# Designing a minibinder against a recombinase

Recombinase target: MTVWIRSRVQMPNYVKESIRSLVKSICDKDVDVSIALHKESKTDQQRKYFWTLVKELRSVMKNGQTENDVYLHLLRIYGTSDFISLPSDQVHLARACYRIVEVQNKKEFVNKENECITVCTLRCWKGLSEYDTNEACMLIDGAVEECKSLGIPTDTPDEIRKMKELWGIEL

Starting binder: MTAEEILERLEIFIEAMRDEGRSLTQPQRRVFRAGLNTIASYAIENGNVDLLRRLVELAREVAQ

A model of the two together, with the target as the first chain:
């Protein structure tokens, strides 16, 4: 396939040089190139709405909780978690990949070389940026319920239903 | 803990799971791959060929 590039856009030289380098690297390969104006994704809209709820929840909480404190609270209760077994001295590997890591238990066993290994079972929650549209919707639903329980005005059920339809959530 | 020590402990753990007939779960593989990639970047920057060789061997186990 031949690469065809046509542009009427003014751009800085470093962008032009990057494009030239890319073309050279793919000149023997068939590729498709598309250019489009940036459009806010469904998960971008969900993240913005979620942070609005976090701010509202924080506004009524005592003791100077931060937005981050409220966020982590909601992740623990309504968020998606994984359970992972690791050697007890390798927990830092999980903390590099997950937003929240909690040790659930520790067990010891001996392998066939008579080496004693202590293994942790961890419950790990990913950060909001990794949520798909369904997972984010569940987190938002939880945040809305927390707002209702504290007497914070929320969008009406009809408004929320319309947002879910825009996000492609099946009811 | 050094990169070599981390690799050794992971090798021992994976071998123990294999001896019990257990496969790594996808979340475990994600975590191990991320850790190995970090060590690989370090080994490349320092030109540590022996460490890179060990990483390739272990990465093969984790990728499956």
């Amino acid at each position: 396939m031949t690469v065809w590039i046509r542009s009427r856009v003014q751009m800085p030289n470093y962008v032009k040089e990057s494009i030239r380098s890319l073309v050279k690297s793919i000149c023997d390969k068939d590729v498709d190139v598309s250019i489009a104006l940036h459009k806010e994704s469904k998960t971008d809209q969900q993240r913005k709405y979620f942070w609005t709820l976090v701010k509202e929840l924080r506004s009524v909480m005592k003791n100077g909780q931060t937005e981050n404190d409220v966020y982590l609270h909601l992740l623990r209760i309504y968020g998606t978690s994984d359970f992972i077994s690791l050697p007890s001295d390798q927990v830092h590997l999980a903390r590099a990949c997950y937003r929240i890591v909690e040790v659930q238990n520790k067990k010891e066993f001996v392998n066939k070389e008579n080496e004693c290994i202590t293994v942790c079972t961890l419950r790990c929650w990913k950060g909001l940026s990794e949520y798909d549209t369904n997972e984010a919707c569940m987190l938002i639903d939880g945040a809305v319920e927390e707002c209702k329980s504290l007497g914070i005005p929320t969008d009406t059920p009809d408004e929320i239903r319309k947002m879910k339809e825009l996000w492609g959530i099946e009811l | 803990m050094t990169a070599e020590e981390i690799l050794e402990r992971l090798e021992i753990f994976i071998e123990a799971m294999r001896d019990e007939g257990r496969s790594l779960t996808q979340p475990q593989r994600r975590v191990f791959r991320a850790g190995l990639n970090t060590i690989a970047s370090y080994a490349i920057e320092n030109g540590n060929v022996d460490l890179l060789r060990r990483l390739v061997e272990l990465a093969r186990e984790v990728a499956q």

The structures and binding effects described here, however plausible, are computed predictions, not measurements.

## Arg30→Leu/Phe32→Tyr

Problem: Predict the consequence of Arg30→Leu/Phe32→Tyr for target engagement.

Solution: Probably far weaker engagement. In the binder's second helix, Arg30 forms a salt bridge with target Glu130 and hydrogen-bonds to the Cys97 backbone, while Phe32 rests against target Leu86. Leucine cannot make those polar links, and tyrosine adds a hydroxyl beside a greasy contact. The mutant has no reliable placement, and either change could be responsible.

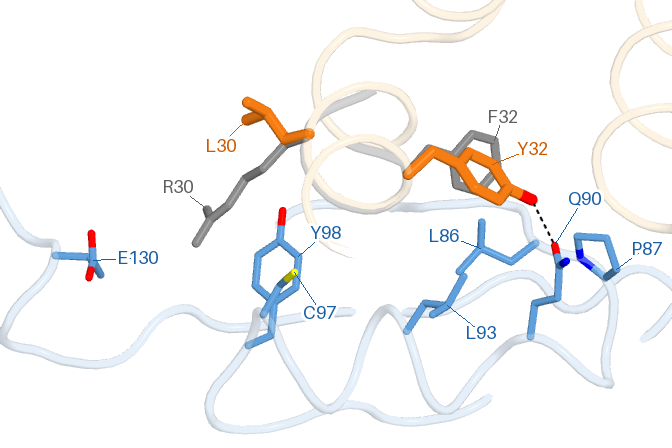
Arg30→Leu/Phe32→Tyr near target Leu86, Cys97 and Glu130, with old side chains gray, new ones orange and target residues blue. Dashes in these pictures mark polar contacts in a single prediction; the discussion ignores those that don't recur across predictions.

## Pro27→Gly

Problem: True or false: Pro27→Gly would outperform the running best, still the starting design.

Solution: False, it is predicted to underperform. Pro27, in the second helix, lies against target Asp82 and Ile84. Glycine only grazes them and Tyr98. Binder Leu10 gains a contact with target Gln90, but that apparently cannot replace the ring's surface and stiffness.

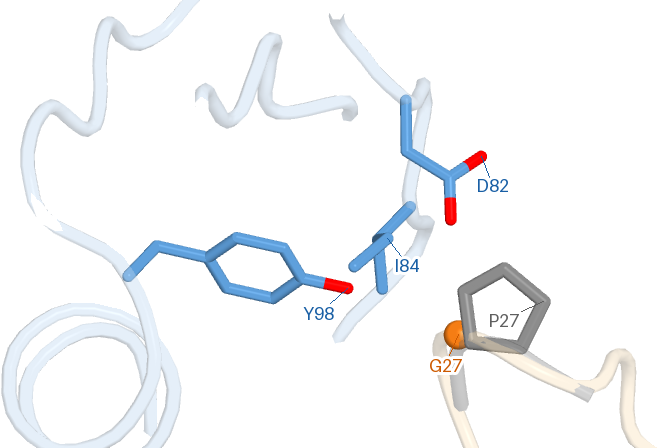
Pro27→Gly with target Asp82, Ile84 and Tyr98.

## Val31→Asp

Problem: Does Val31→Asp outperform the running best at binding?

Solution: No, it is predicted to fall far short. Val31, in the second helix, nestles among target Leu86, Leu93, Ala94, Cys97 and Tyr98. Aspartate yields no dependable complex, probably because it trades hydrophobic contact for a charge that is costly to bury.

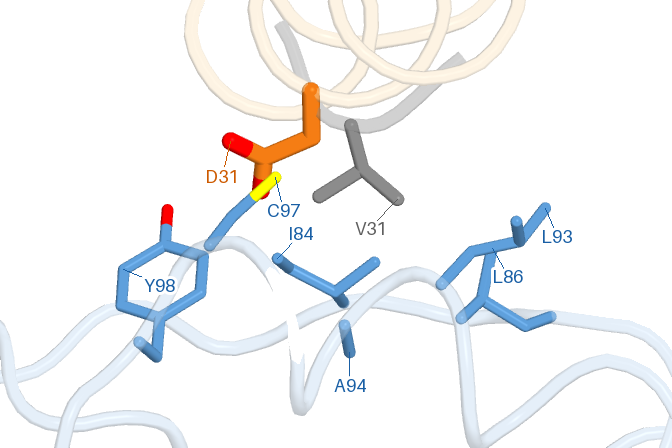
Val31→Asp, overlaid on the earlier pose, among target Leu86, Leu93, Cys97 and Tyr98.

## Ile6→Tyr/Phe13→Leu

Problem: Summarise the binding consequence of Ile6→Tyr/Phe13→Leu.

Solution: Greatly reduced predicted binding. In the first helix, Ile6 brushes target Gln90 and His92, while Phe13 presses against target Pro87 and Val119. The mutant's position is uncertain. Losing the broad aromatic face may hurt, though added bulk at position 6 could too.

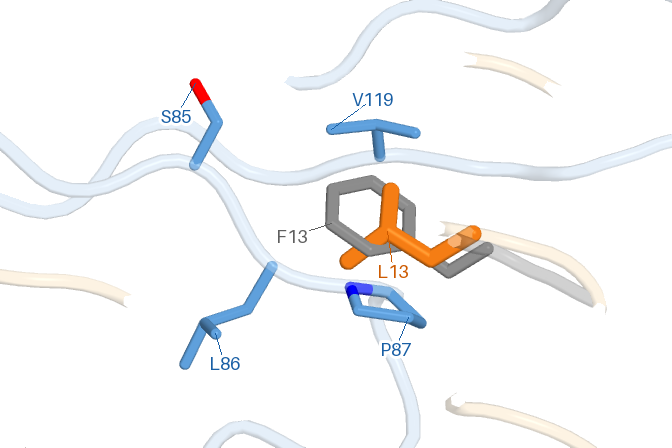
Phe13→Leu, overlaid on the earlier pose, with target Pro87 and Val119.

## Arg29→Lys/Val49→Asp

Problem: Does Arg29→Lys/Val49→Asp strengthen or weaken the complex?

Solution: Neither, in the prediction. These positions, in the binder's second and third helices, make no lasting target contact before or after, which probably explains the tolerance. The changes are not kept.

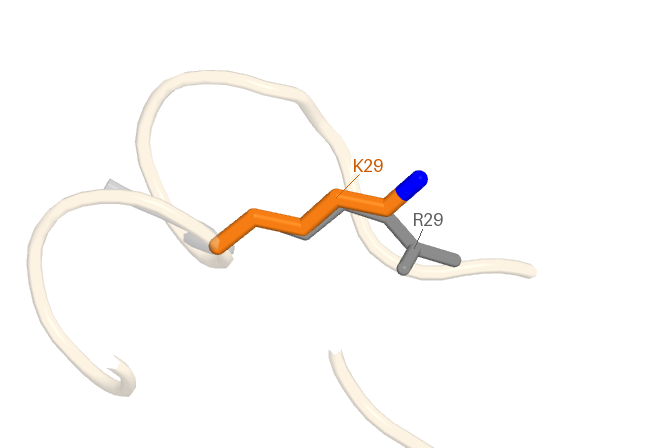
Arg29→Lys, with no target residue near enough to draw.

## Asp19→Leu/Ala34→Leu

Problem: Predict the consequence of Asp19→Leu/Ala34→Leu for target engagement.

Solution: Probably weaker engagement. Asp19, in the first helix, pairs its charge with target Lys112, and Ala34, in the second, skims target Cys97. The mutant does not dock convincingly. A lost salt bridge or crowding near Cys97 could explain it.

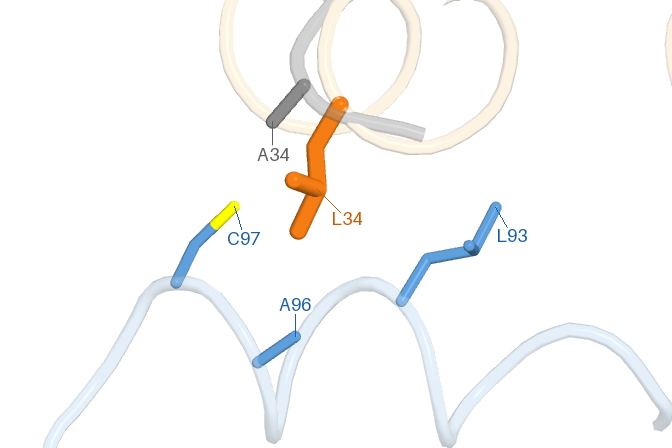
Ala34→Leu with target Leu93, Ala96 and Cys97.

## Glu20→Asp/Phe32→Trp

Problem: True or false: Glu20→Asp/Phe32→Trp would outperform the running best.

Solution: False, it is expected to underperform badly. Glu20, in the first helix, lightly touches target Phe109, and Phe32 meets target Leu86. No trustworthy arrangement emerges. Tryptophan may be too large here, but aspartate is also a poorer helix former than glutamate.

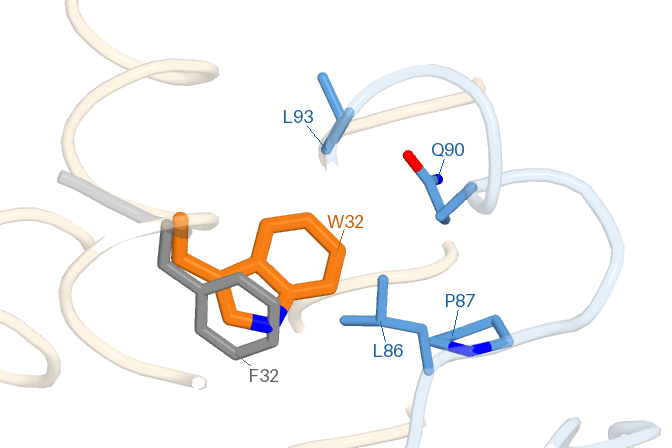
Phe32→Trp with target Leu86, Pro87, Gln90 and Leu93.

## Ile12→Tyr/Asp19→Ser

Problem: Does Ile12→Tyr/Asp19→Ser outperform the running best at binding?

Solution: No, predicted binding is far worse. Ile12, in the first helix, makes a hydrophobic contact with target Ile117 that a bulky tyrosine may spoil. Serine gives up Asp19's salt bridge to target Lys112. The binding mode is unresolved, and the two effects cannot be separated.

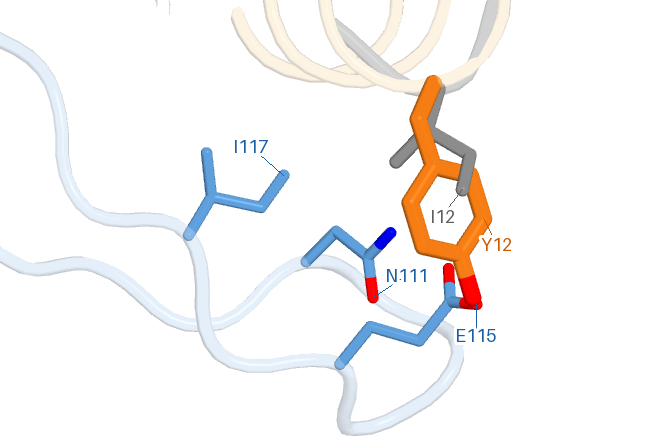
Ile12→Tyr, overlaid on the earlier pose, with target Asn111, Glu115 and Ile117.

## Leu10→Ile

Problem: Summarise the binding consequence of Leu10→Ile.

Solution: Reduced predicted binding. Leu10 reaches from the first helix to target Leu93. Isoleucine is equally greasy but branches nearer the backbone, and the mutant has no secure placement. Shape seems to matter as well as hydrophobicity.

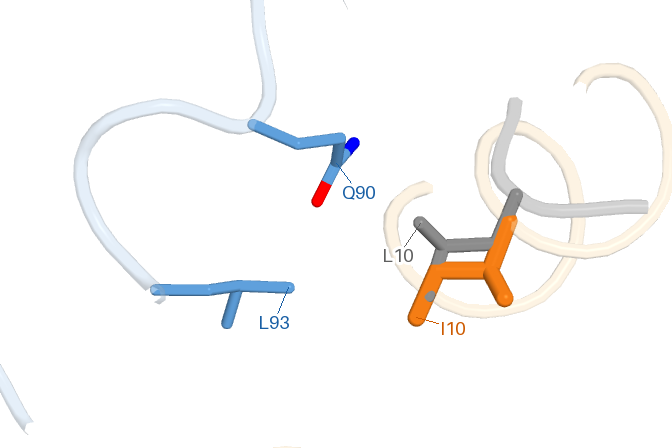
Leu10→Ile with target Gln90 and Leu93.

## Met1→Gln

Problem: Does Met1→Gln strengthen or weaken the complex?

Solution: It strengthens the modelled complex greatly and becomes the running best. At the binder's N-terminus, methionine leans on target Asp89, whereas glutamine hydrogen-bonds to target Gln90 and His92. An amide plausibly suits this polar patch better. Binder Ile6 and Arg9 also settle against Gln90, and Phe13 against target Ser85.

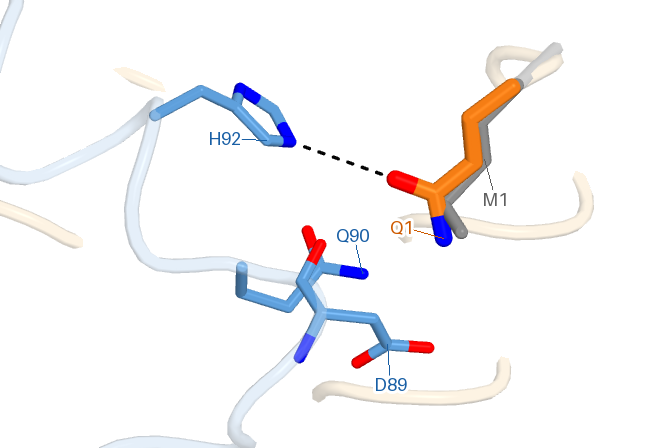
Met1→Gln with target Asp89, Gln90 and His92.

## Ile6→Leu/Phe13→Met

Problem: Predict the consequence of Ile6→Leu/Phe13→Met for target engagement.

Solution: Probably far weaker engagement. Ile6 now rests on target Gln90 and His92, and Phe13 spans target Ser85, Leu86, Pro87 and Val119. Both replacements are hydrophobic, yet no credible pose results. Flexible methionine may be a poor stand-in for a flat ring, although Leu6 could share the blame.

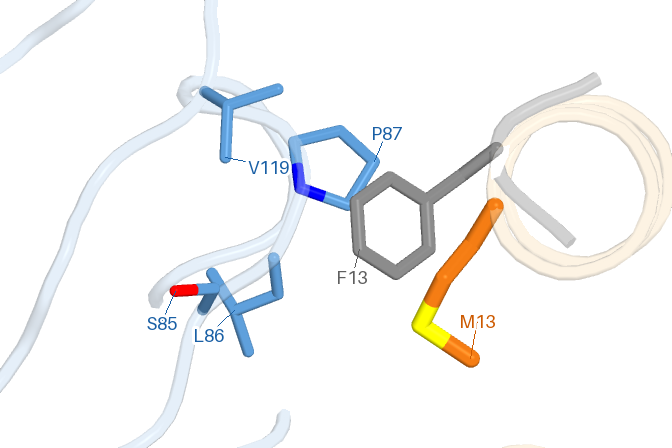
Phe13→Met, overlaid on the earlier pose, with target Ser85, Leu86, Pro87 and Val119.

## Val31→Ala

Problem: True or false: Val31→Ala would outperform the running best.

Solution: False, it is predicted to do far worse. Val31 fits against target Leu93, Ala94, Cys97 and Tyr98, and with alanine the docking becomes unreliable. No charge is added this time, so the pocket apparently needs enough nonpolar bulk to fill it.

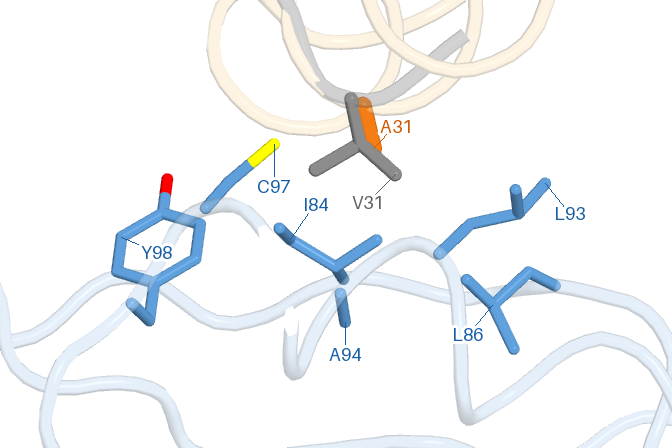
Val31→Ala, overlaid on the earlier pose, among target Leu93, Ala94, Cys97 and Tyr98.

## Arg30→Phe/Phe32→Tyr

Problem: Does Arg30→Phe/Phe32→Tyr outperform the running best at binding?

Solution: No, it underperforms by a wide predicted margin. Phe30 lies against target Cys97 and Tyr98 but forfeits arginine's backbone hydrogen bond and its salt bridge to target Glu130. Tyr32 keeps target Leu86, adds Leu93 and hydrogen-bonds to Gln90.

In the first helix, Ile6 shifts its contacts, while Leu10 and Ile12 lose target Leu93 and Ile117 respectively. The new interactions seem not to repay these losses. Tyr32 accompanies both replacements of Arg30, so neither position can be singled out.

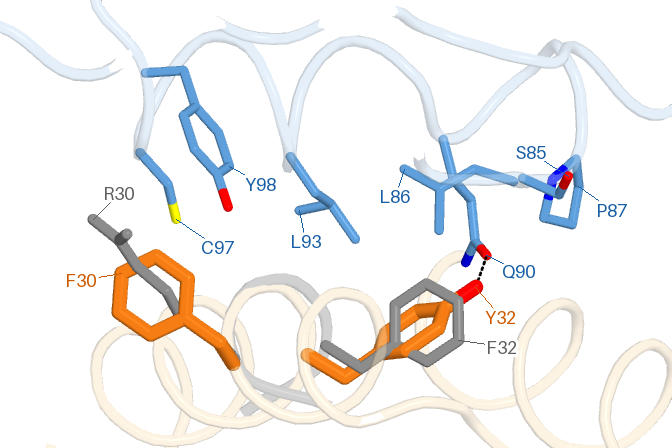
Arg30→Phe/Phe32→Tyr with target Leu86, Gln90, Leu93, Cys97 and Tyr98.

## Glu20→Ala/Thr25→Asn

Problem: Summarise the binding consequence of Glu20→Ala/Thr25→Asn.

Solution: Enhanced predicted binding, giving a new running best. Ala20 sits against target Phe109, which glutamate only brushed, and a small nonpolar group plausibly suits that ring. In the loop after the first helix, Asn25 hydrogen-bonds to the backbone of target Phe83, where threonine had no steady partner. Either change could drive the gain.

Binder Arg9, Leu10 and Ile12 pick up target Ile117, Pro87 and Glu115 respectively. In exchange, Pro27 loses target Ile84, Val31 loses Ala94, and Arg30 loses its bond to Cys97.

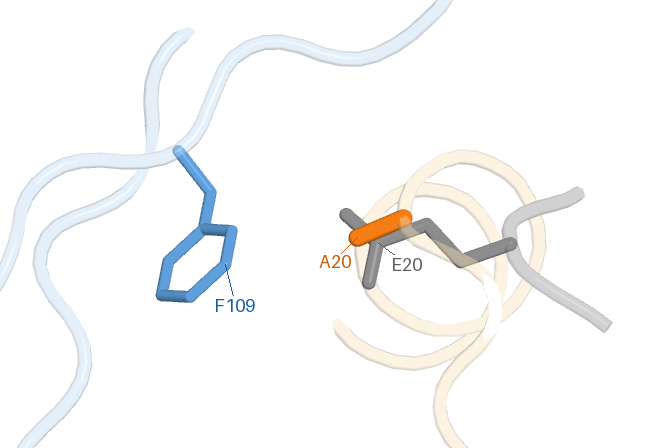
Glu20→Ala with target Phe109.

## Glu15→Ser/Gln28→Glu

Problem: Does Glu15→Ser/Gln28→Glu strengthen or weaken the complex?

Solution: It is predicted to strengthen it, and both changes are kept. In the first helix, Ser15 hydrogen-bonds to target Asn111, which glutamate merely lay against. In the second, Glu28 retains glutamine's contact with target Ile84 and its bond to the Ser85 backbone, though it sits less closely against Ser85.

Binder Arg22 leaves target Phe109 and bonds to Ser85, while Gln1 and Ile6 let go of target His92. The new hydrogen bonds may explain the gain, but neither change is tested alone.

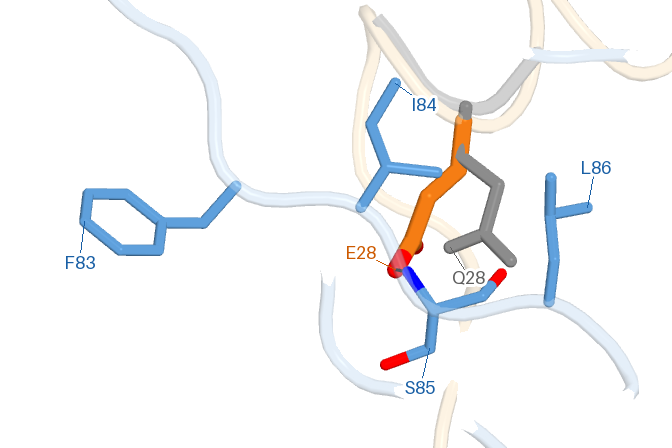
Gln28→Glu with target Phe83, Ile84, Ser85 and Leu86.

## Phe13→Asn

Problem: Predict the consequence of Phe13→Asn for target engagement.

Solution: Probably far weaker engagement. Small, polar asparagine replaces the ring covering target Ser85, Leu86, Pro87 and Val119, and no well-defined complex remains. This lone change shows that Phe13 matters. Together with the paired leucine and methionine mutants, it suggests a need for a broad hydrophobic face.

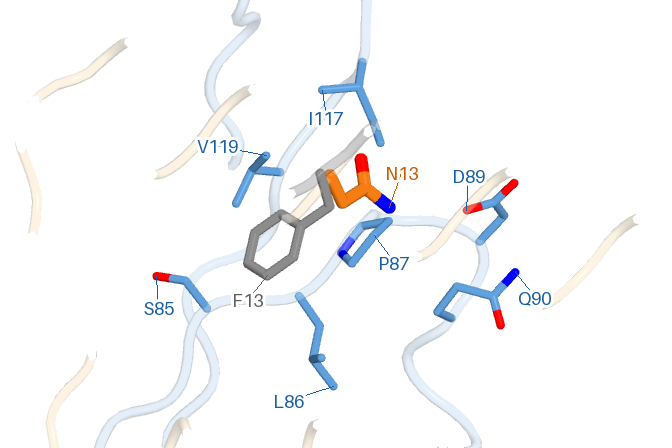
Phe13→Asn, overlaid on the earlier pose, with target Ser85, Leu86, Pro87 and Val119.

## What this target wants from a binder

The best design carries Met1→Gln/Glu15→Ser/Glu20→Ala/Thr25→Asn/Gln28→Glu. It is predicted to bind far better than the start, with a confidently modelled interface.

Final binder: QTAEEILERLEIFISAMRDAGRSLNQPERRVFRAGLNTIASYAIENGNVDLLRRLVELAREVAQ

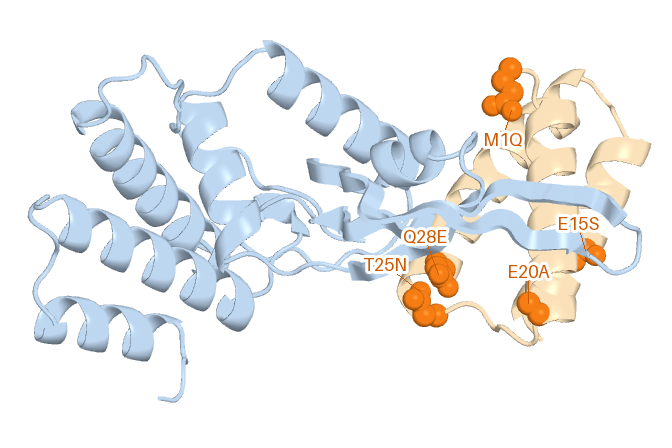
The final complex, with the target pale blue, the binder pale orange and side chains that differ from the start as orange spheres.

The predictions favor well-fitted hydrophobic anchors: an aromatic ring at binder position 13 over target Pro87 and Val119, and valine at 31 among target Ile84, Leu86, Leu93, Cys97 and Tyr98. Leucine at 10 against target Leu93 and proline at 27 beside target Asp82 support them.

Around that core, they favor polar partners, most clearly Gln1 for target Gln90. Binder Ser15, Asn25 and Glu28 bond to target Asn111 and the Phe83 and Ser85 backbones, and Ala20 meets target Phe109, though these four are tested only in pairs. Binder Arg9 and Arg30 keep salt bridges to target Asp89 and Glu130.

The predictions disfavor shrinking the anchors, making them polar or changing the branching at position 10. Paired mutants also suggest caution about replacing binder Asp19 or Arg30, or enlarging positions 6, 12, 32 and 34.